Scientist: The target is a peptidase inhibitor family I36 protein from Actinomadura.

Target sequence: MTVIMAATMGAALPPGAPSVPSTSPSVPHENYGNVGDIPKCRPGHVCAAVAYDGKYHVFDFYRYGTYRLSNWRGRGALVNEQAGGAAARIYDRSGAETACVAAGTATAGADWNRAAKIKLTTVRC

Starting binder: MPEIEFDLDAPDDDALVGSYRAIILDDGRLRLELTTRDGRRVTNTSPVDPENLELSVVMLYRHLVRRARREAAAAR

A model of the two together, with the target as the first chain:
């Protein structure tokens, strides 16, 4: 009797459930049940927090570029630890900019219900 | 306006911080104020979802600590 099982029953929902928040292209993200376990946003990075299924999903953006958001809901935090005149911009599904979070600033009111993209850019707010 | 106190684990690595306050303003926004031990004050005022208040306070507080550290380094 040999049982070789790679149990992959992590915190993921059943396969094919499209409700888990994600980005394209993918960025590092982890989820946390306790806010105290959320790590500090690293210097030079942008960190966004999305509540889902009783946990906080924290996405860590570093490279400039545009990231499409899928299944982001609610309101949450976006922390911009970039330097200089960099910015993190949030766009809705129509392509309208709904927020610009300057380097060295943060918001707790990012509207993920309407957000379709986050863009990391060198163009100042 | 009542102050909101959260049991943030004390920032164990930050000899910079003297005190902080979290306040919900009359218009519903969250205001965080951090005062360094040498008396410098940094603040952030932001919209907030009341259902995510603890998350918001923790993440914004950590951000304010880093901002205060950067400003202290720049002032030297």
């Amino acid at each position: 009797m040999t049982v070789i099982m790679a149990a992959t029953m992590g915190a993921a929902l059943p396969p094919g459930a499209p409700s888990v928040p994600s980005t394209s292209p993918s960025v590092p993200h982890e989820n946390y049940g306790n806010v105290g376990d959320i790590p500090k946003c690293r210097p030079g990075h942008v960190c966004a927090a999305v509540a889902y299924d009783g946990k906080y999903h924290v996405f860590d953006f570093y490279r400039y570029g545009t990231y499409r958001l899928s299944n982001w809901r609610g309101r949450g935090a976006l922390v911009n630890e970039q330097a200089g005149g960099a910015a993190a911009r949030i766009y809705d599904r129509s392509g309208a900019e709904t927020a610009c979070v300057a380097a060295g600033t943060a918001t707790a009111g990012a509207d993920w219900n309407r957000a379709a993209k986050i863009k990391l850019t060198t163009v100042r707010c | 306006m009542p102050e909101i106190e959260f049991d943030l684990d004390a920032p164990d690595d930050d000899a910079l911080v003297g005190s902080y306050r979290a306040i919900i303003l009359d218009d519903g926004r969250l205001r965080l104020e951090l005062t360094t031990r040498d008396g410098r004050r940094v603040t952030n005022t932001s919209p907030v979802d009341p259902e995510n208040l603890e998350l918001s306070v923790v993440m914004l507080y950590r951000h304010l600590v880093r901002r205060a550290r950067r400003e202290a380094a720049a002032a030297r």

Colleague: Every structure and effect on binding described here is computed rather than measured.

Scientist: What happens with P47->V in a binder loop and H63->W in its helix?

Colleague: A large predicted loss. P47 made a backbone hydrogen bond with target G109, while H63 sat against target V79 and G104 through A106, hydrogen bonding to E81 and the G104 backbone. Tryptophan may fit poorly there, but the variant cannot be placed reliably.

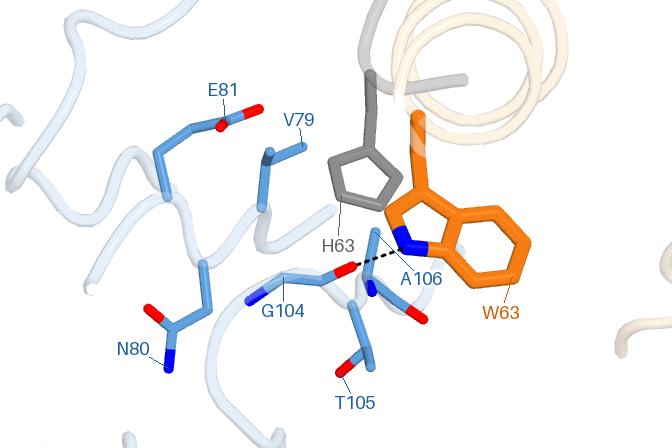
H63->W, old side chain gray and new orange, with target residues including V79, E81 and G104 in blue. Each close-up shows one of several predicted models, with close polar atoms joined by dashes; the text counts only contacts that most of the models share.

Scientist: And loop swap V48->E with helix swap R70->A?

Colleague: That scores far below the start. V48 touched target A108, and R70 formed a salt bridge with target E81. Charging a nonpolar contact or removing the bridge could hurt, though the new binding geometry is uncertain.

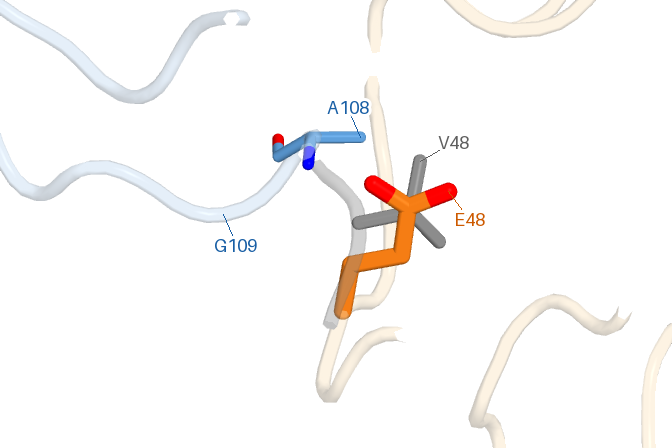
V48->E, overlaid on the earlier pose, with target A108 and G109.

Scientist: What about V58->L and L60->I, both in the helix?

Colleague: A predicted gain, making this the working design. L58 keeps the contact with target V35, and I60 keeps target A106 but leaves A108. Hydrogen bonds to target T107 and G36 also disappear, so the contacts don't readily explain the gain.

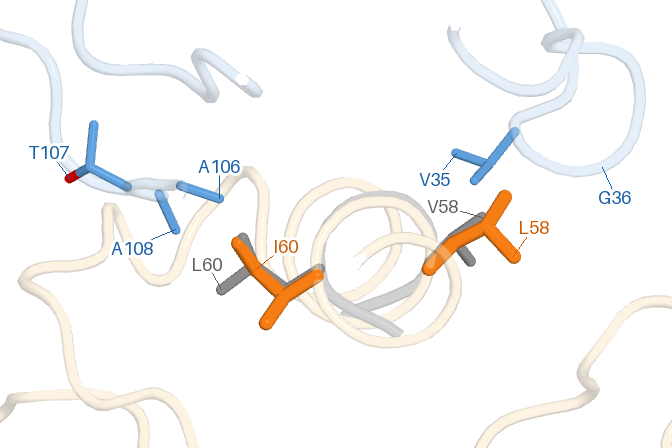
V58->L and L60->I with target V35, A106 and A108.

Scientist: From there, how do helix swaps L55->Q and R62->M fare?

Colleague: They are predicted to be strongly deleterious. Q55 puts a polar amide where leucine met target A49 and Y56. M62 lies along target I38, P39 and K40, but loses arginine's hydrogen bond to the I38 backbone.

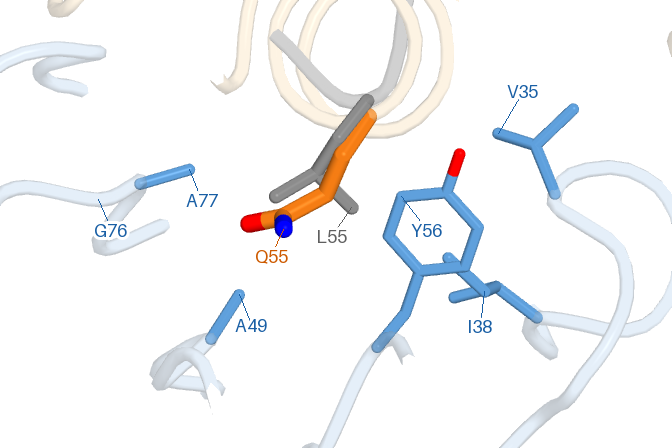
L55->Q with target A49 and Y56.

Scientist: Suppose R62->M comes with L55->I instead?

Colleague: This scores below the working design. I55 trades target A49 for V35 and I38, keeping Y56. With M62 common to both variants, the smaller loss suggests that this nonpolar patch prefers isoleucine to glutamine.

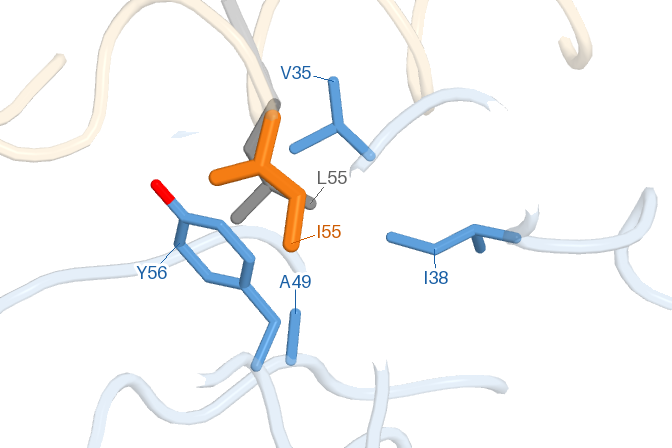
L55->I with target V35, I38 and Y56.

Scientist: How about R62->E with R66->K, a helical turn along?

Colleague: The predicted loss is large, with no dependable placement. R62 lay against target K40, while R66 touched target P43, hydrogen bonded to the C41 backbone and paired with E81. Glutamate cannot donate R62's hydrogen bond, which may contribute.

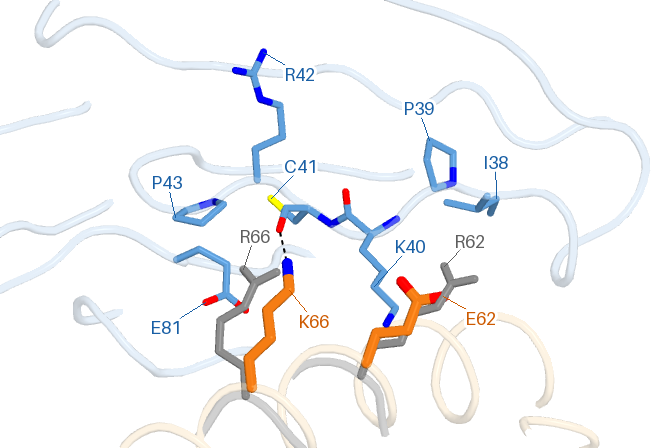
R62->E and R66->K with target I38, K40, C41 and E81.

Scientist: What of S46->G, in a binder strand, with H63->I?

Colleague: It scores far below the working design. Glycine gives up serine's contact with target T107 and hydrogen bond to the A108 backbone. I63 still meets target V79 but lacks histidine's hydrogen bonds. Either set of polar contacts could matter.

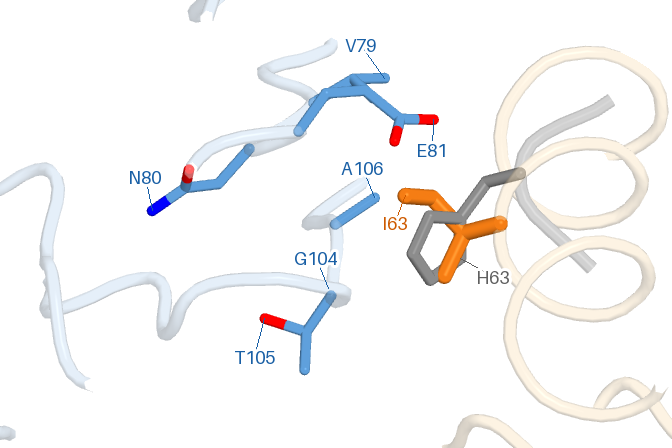
H63->I with target V79, E81, G104 and T105.

Scientist: And L58->M with I60->L?

Colleague: A large predicted loss. M58 still touches target V35, and L60 regains target A108, while binder N44 loses a hydrogen bond to the target A106 backbone. All these side chains are hydrophobic, so shape may be what counts.

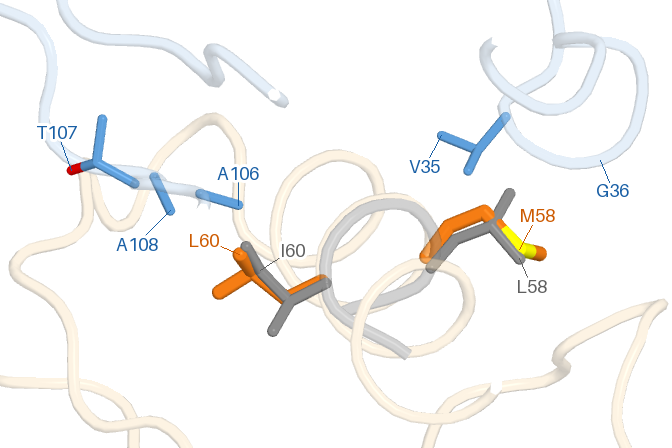
L58->M and I60->L with target V35, A106 and A108.

Scientist: What do L55->Y and R66->H do?

Colleague: They are predicted to be very deleterious. Y55 exchanges target A49 for V35, and H66 merely touches target E81, without arginine's salt bridge or bond to C41. Binder N52 also loses its hydrogen bond to target R75, perhaps because the bulky tyrosine shifts the binder.

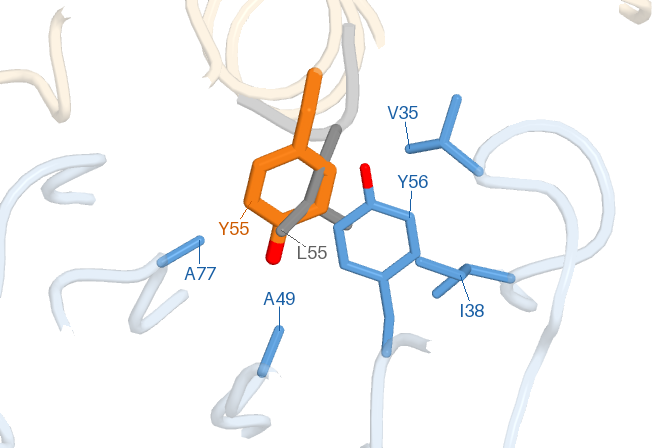
L55->Y with target V35, A49 and Y56.

Scientist: And R66->I together with R70->K?

Colleague: That gives a predicted loss. I66 rests against target E81, and K70 only grazes target Q82. Both salt bridges to E81 vanish, plausibly leaving its charge poorly compensated.

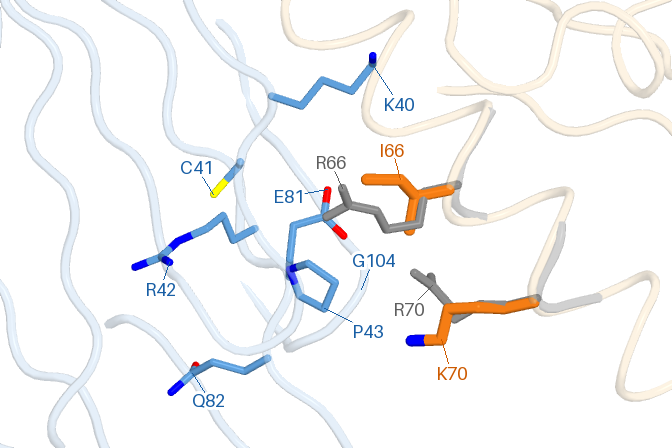
R66->I and R70->K with target C41, E81 and Q82.

Scientist: What about I4->V, in a binder loop, with L55->V?

Colleague: The pair scores above the working design and replaces it. Position 4 has no lasting target contact either way. V55 trades target A49 for V35 while keeping Y56, and binder M59 now reaches target C47. The smaller valine may let the helix settle, though neither swap is tested alone.

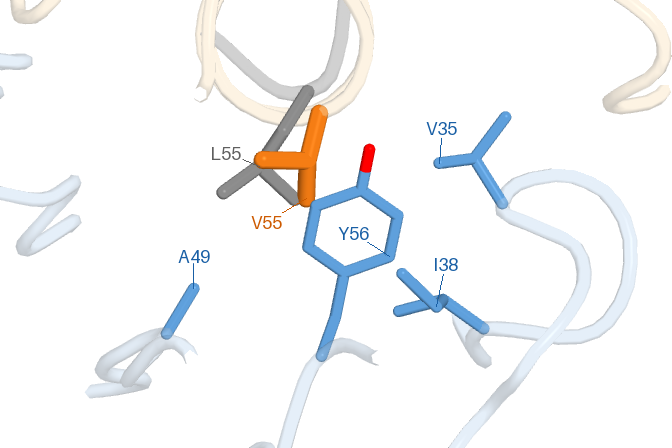
L55->V with target V35, A49 and Y56.

Scientist: On that background, how do I60->Y and R66->K fare?

Colleague: Far below the working design, and no binding mode is trustworthy. Tyrosine might crowd the spot where I60 met target A106, and lysine might not reproduce R66's bonds to target C41 and E81.

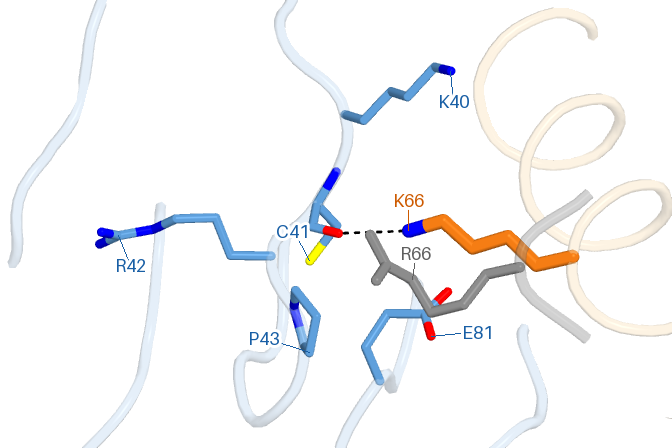
R66->K with target C41, P43 and E81.

Scientist: And loop swap P11->W with R62->Y?

Colleague: They are predicted to be deleterious. Neither residue at 11 steadily touches the target. Y62 leans on target P39 and K40 without the hydrogen bond to I38, suggesting that packing is an incomplete substitute.

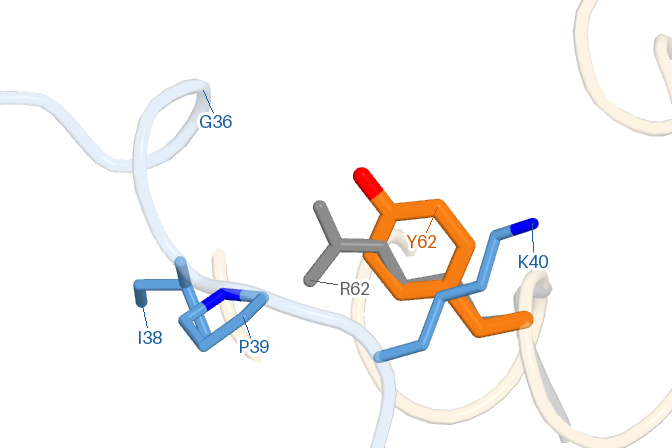
R62->Y with target I38, P39 and K40.

Scientist: What happens with loop swap D12->N and L58->H?

Colleague: A predicted loss. D12 only brushed target K40, and N12 makes no stable contact. H58 keeps target V35 and adds hydrogen bonds to the V35 and I38 backbones, while binder M59 loses target A77. The new bonds may not repay the cost of taking histidine out of water.

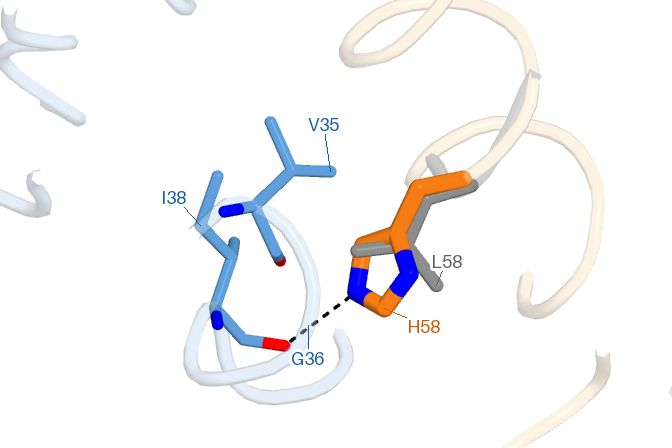
L58->H with target V35, G36 and I38.

Scientist: How about V55->I and R66->E?

Colleague: That is predicted to be about neutral, so the working design stays. I55 trades target V35 for I38 and A49. E66 touches the like-charged target E81 and loses arginine's bonds. The swaps may offset each other, or R66 may matter less than its contacts suggest.

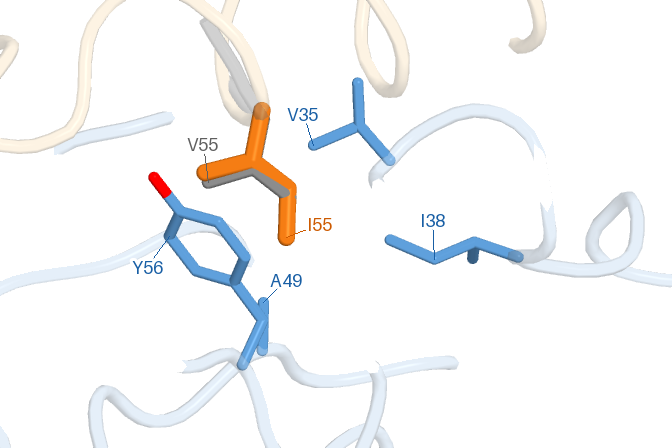
V55->I with target I38, A49 and Y56.

Scientist: And P47->S with helix swap E54->T?

Colleague: The variant scores below the working design. S47 keeps the backbone hydrogen bond with target G109, and T54 still touches target V35, so the contacts leave this unexplained.

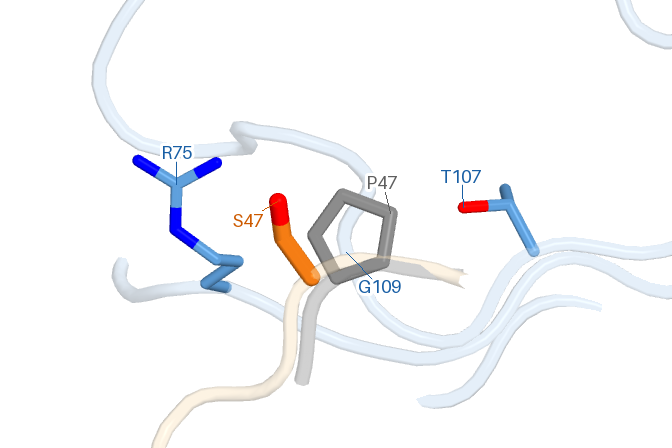
P47->S with target R75, T107 and G109.

Scientist: What of loop swap N52->F with H63->G?

Colleague: The predicted loss is large. F52 meets target A51 and Y56 but gives up the hydrogen bond to the R75 backbone. G63 loses nearly all of histidine's contacts, and binder M59 leaves target C47 and A77. Either swap could be responsible.

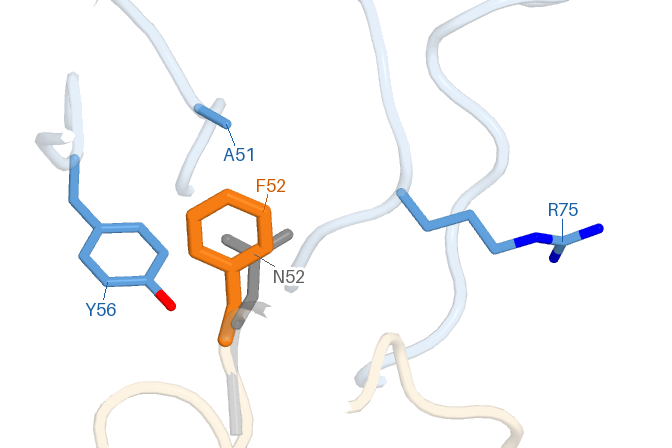
N52->F with target A51, Y56 and R75.

Scientist: Which design is best overall?

Colleague: The one carrying I4->V, L55->V, V58->L and L60->I. It scores far above the start, with a confidently predicted interface.

Its sequence: MPEVEFDLDAPDDDALVGSYRAIILDDGRLRLELTTRDGRRVTNTSPVDPENLEVSVLMIYRHLVRRARREAAAAR

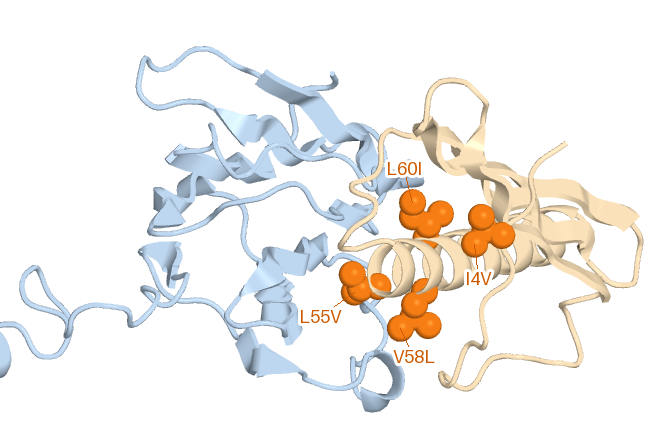
The final complex, target pale blue and binder pale orange, with side chains changed from the start as orange spheres.

Scientist: So what does this target want from a binder?

Colleague: The predictions favor a helix with modestly sized hydrophobic side chains: V55 and L58 at target V35, M59 among target C47, A49, A77 and V79, and I60 at target A106. They also favor polar anchors, with R62 bonding to the target I38 backbone and H63 to target E81 and G104. Binder R66 pairs with E81 too, though its necessity is less clear. Outside the helix, binder S46, P47 and N52 hydrogen bond to the target backbone.

The predictions disfavor variants that replace R62 or H63, put glutamine or tyrosine at 55, methionine or histidine at 58, or tyrosine at 60. Because the swaps come in pairs, these preferences at single positions remain inferences.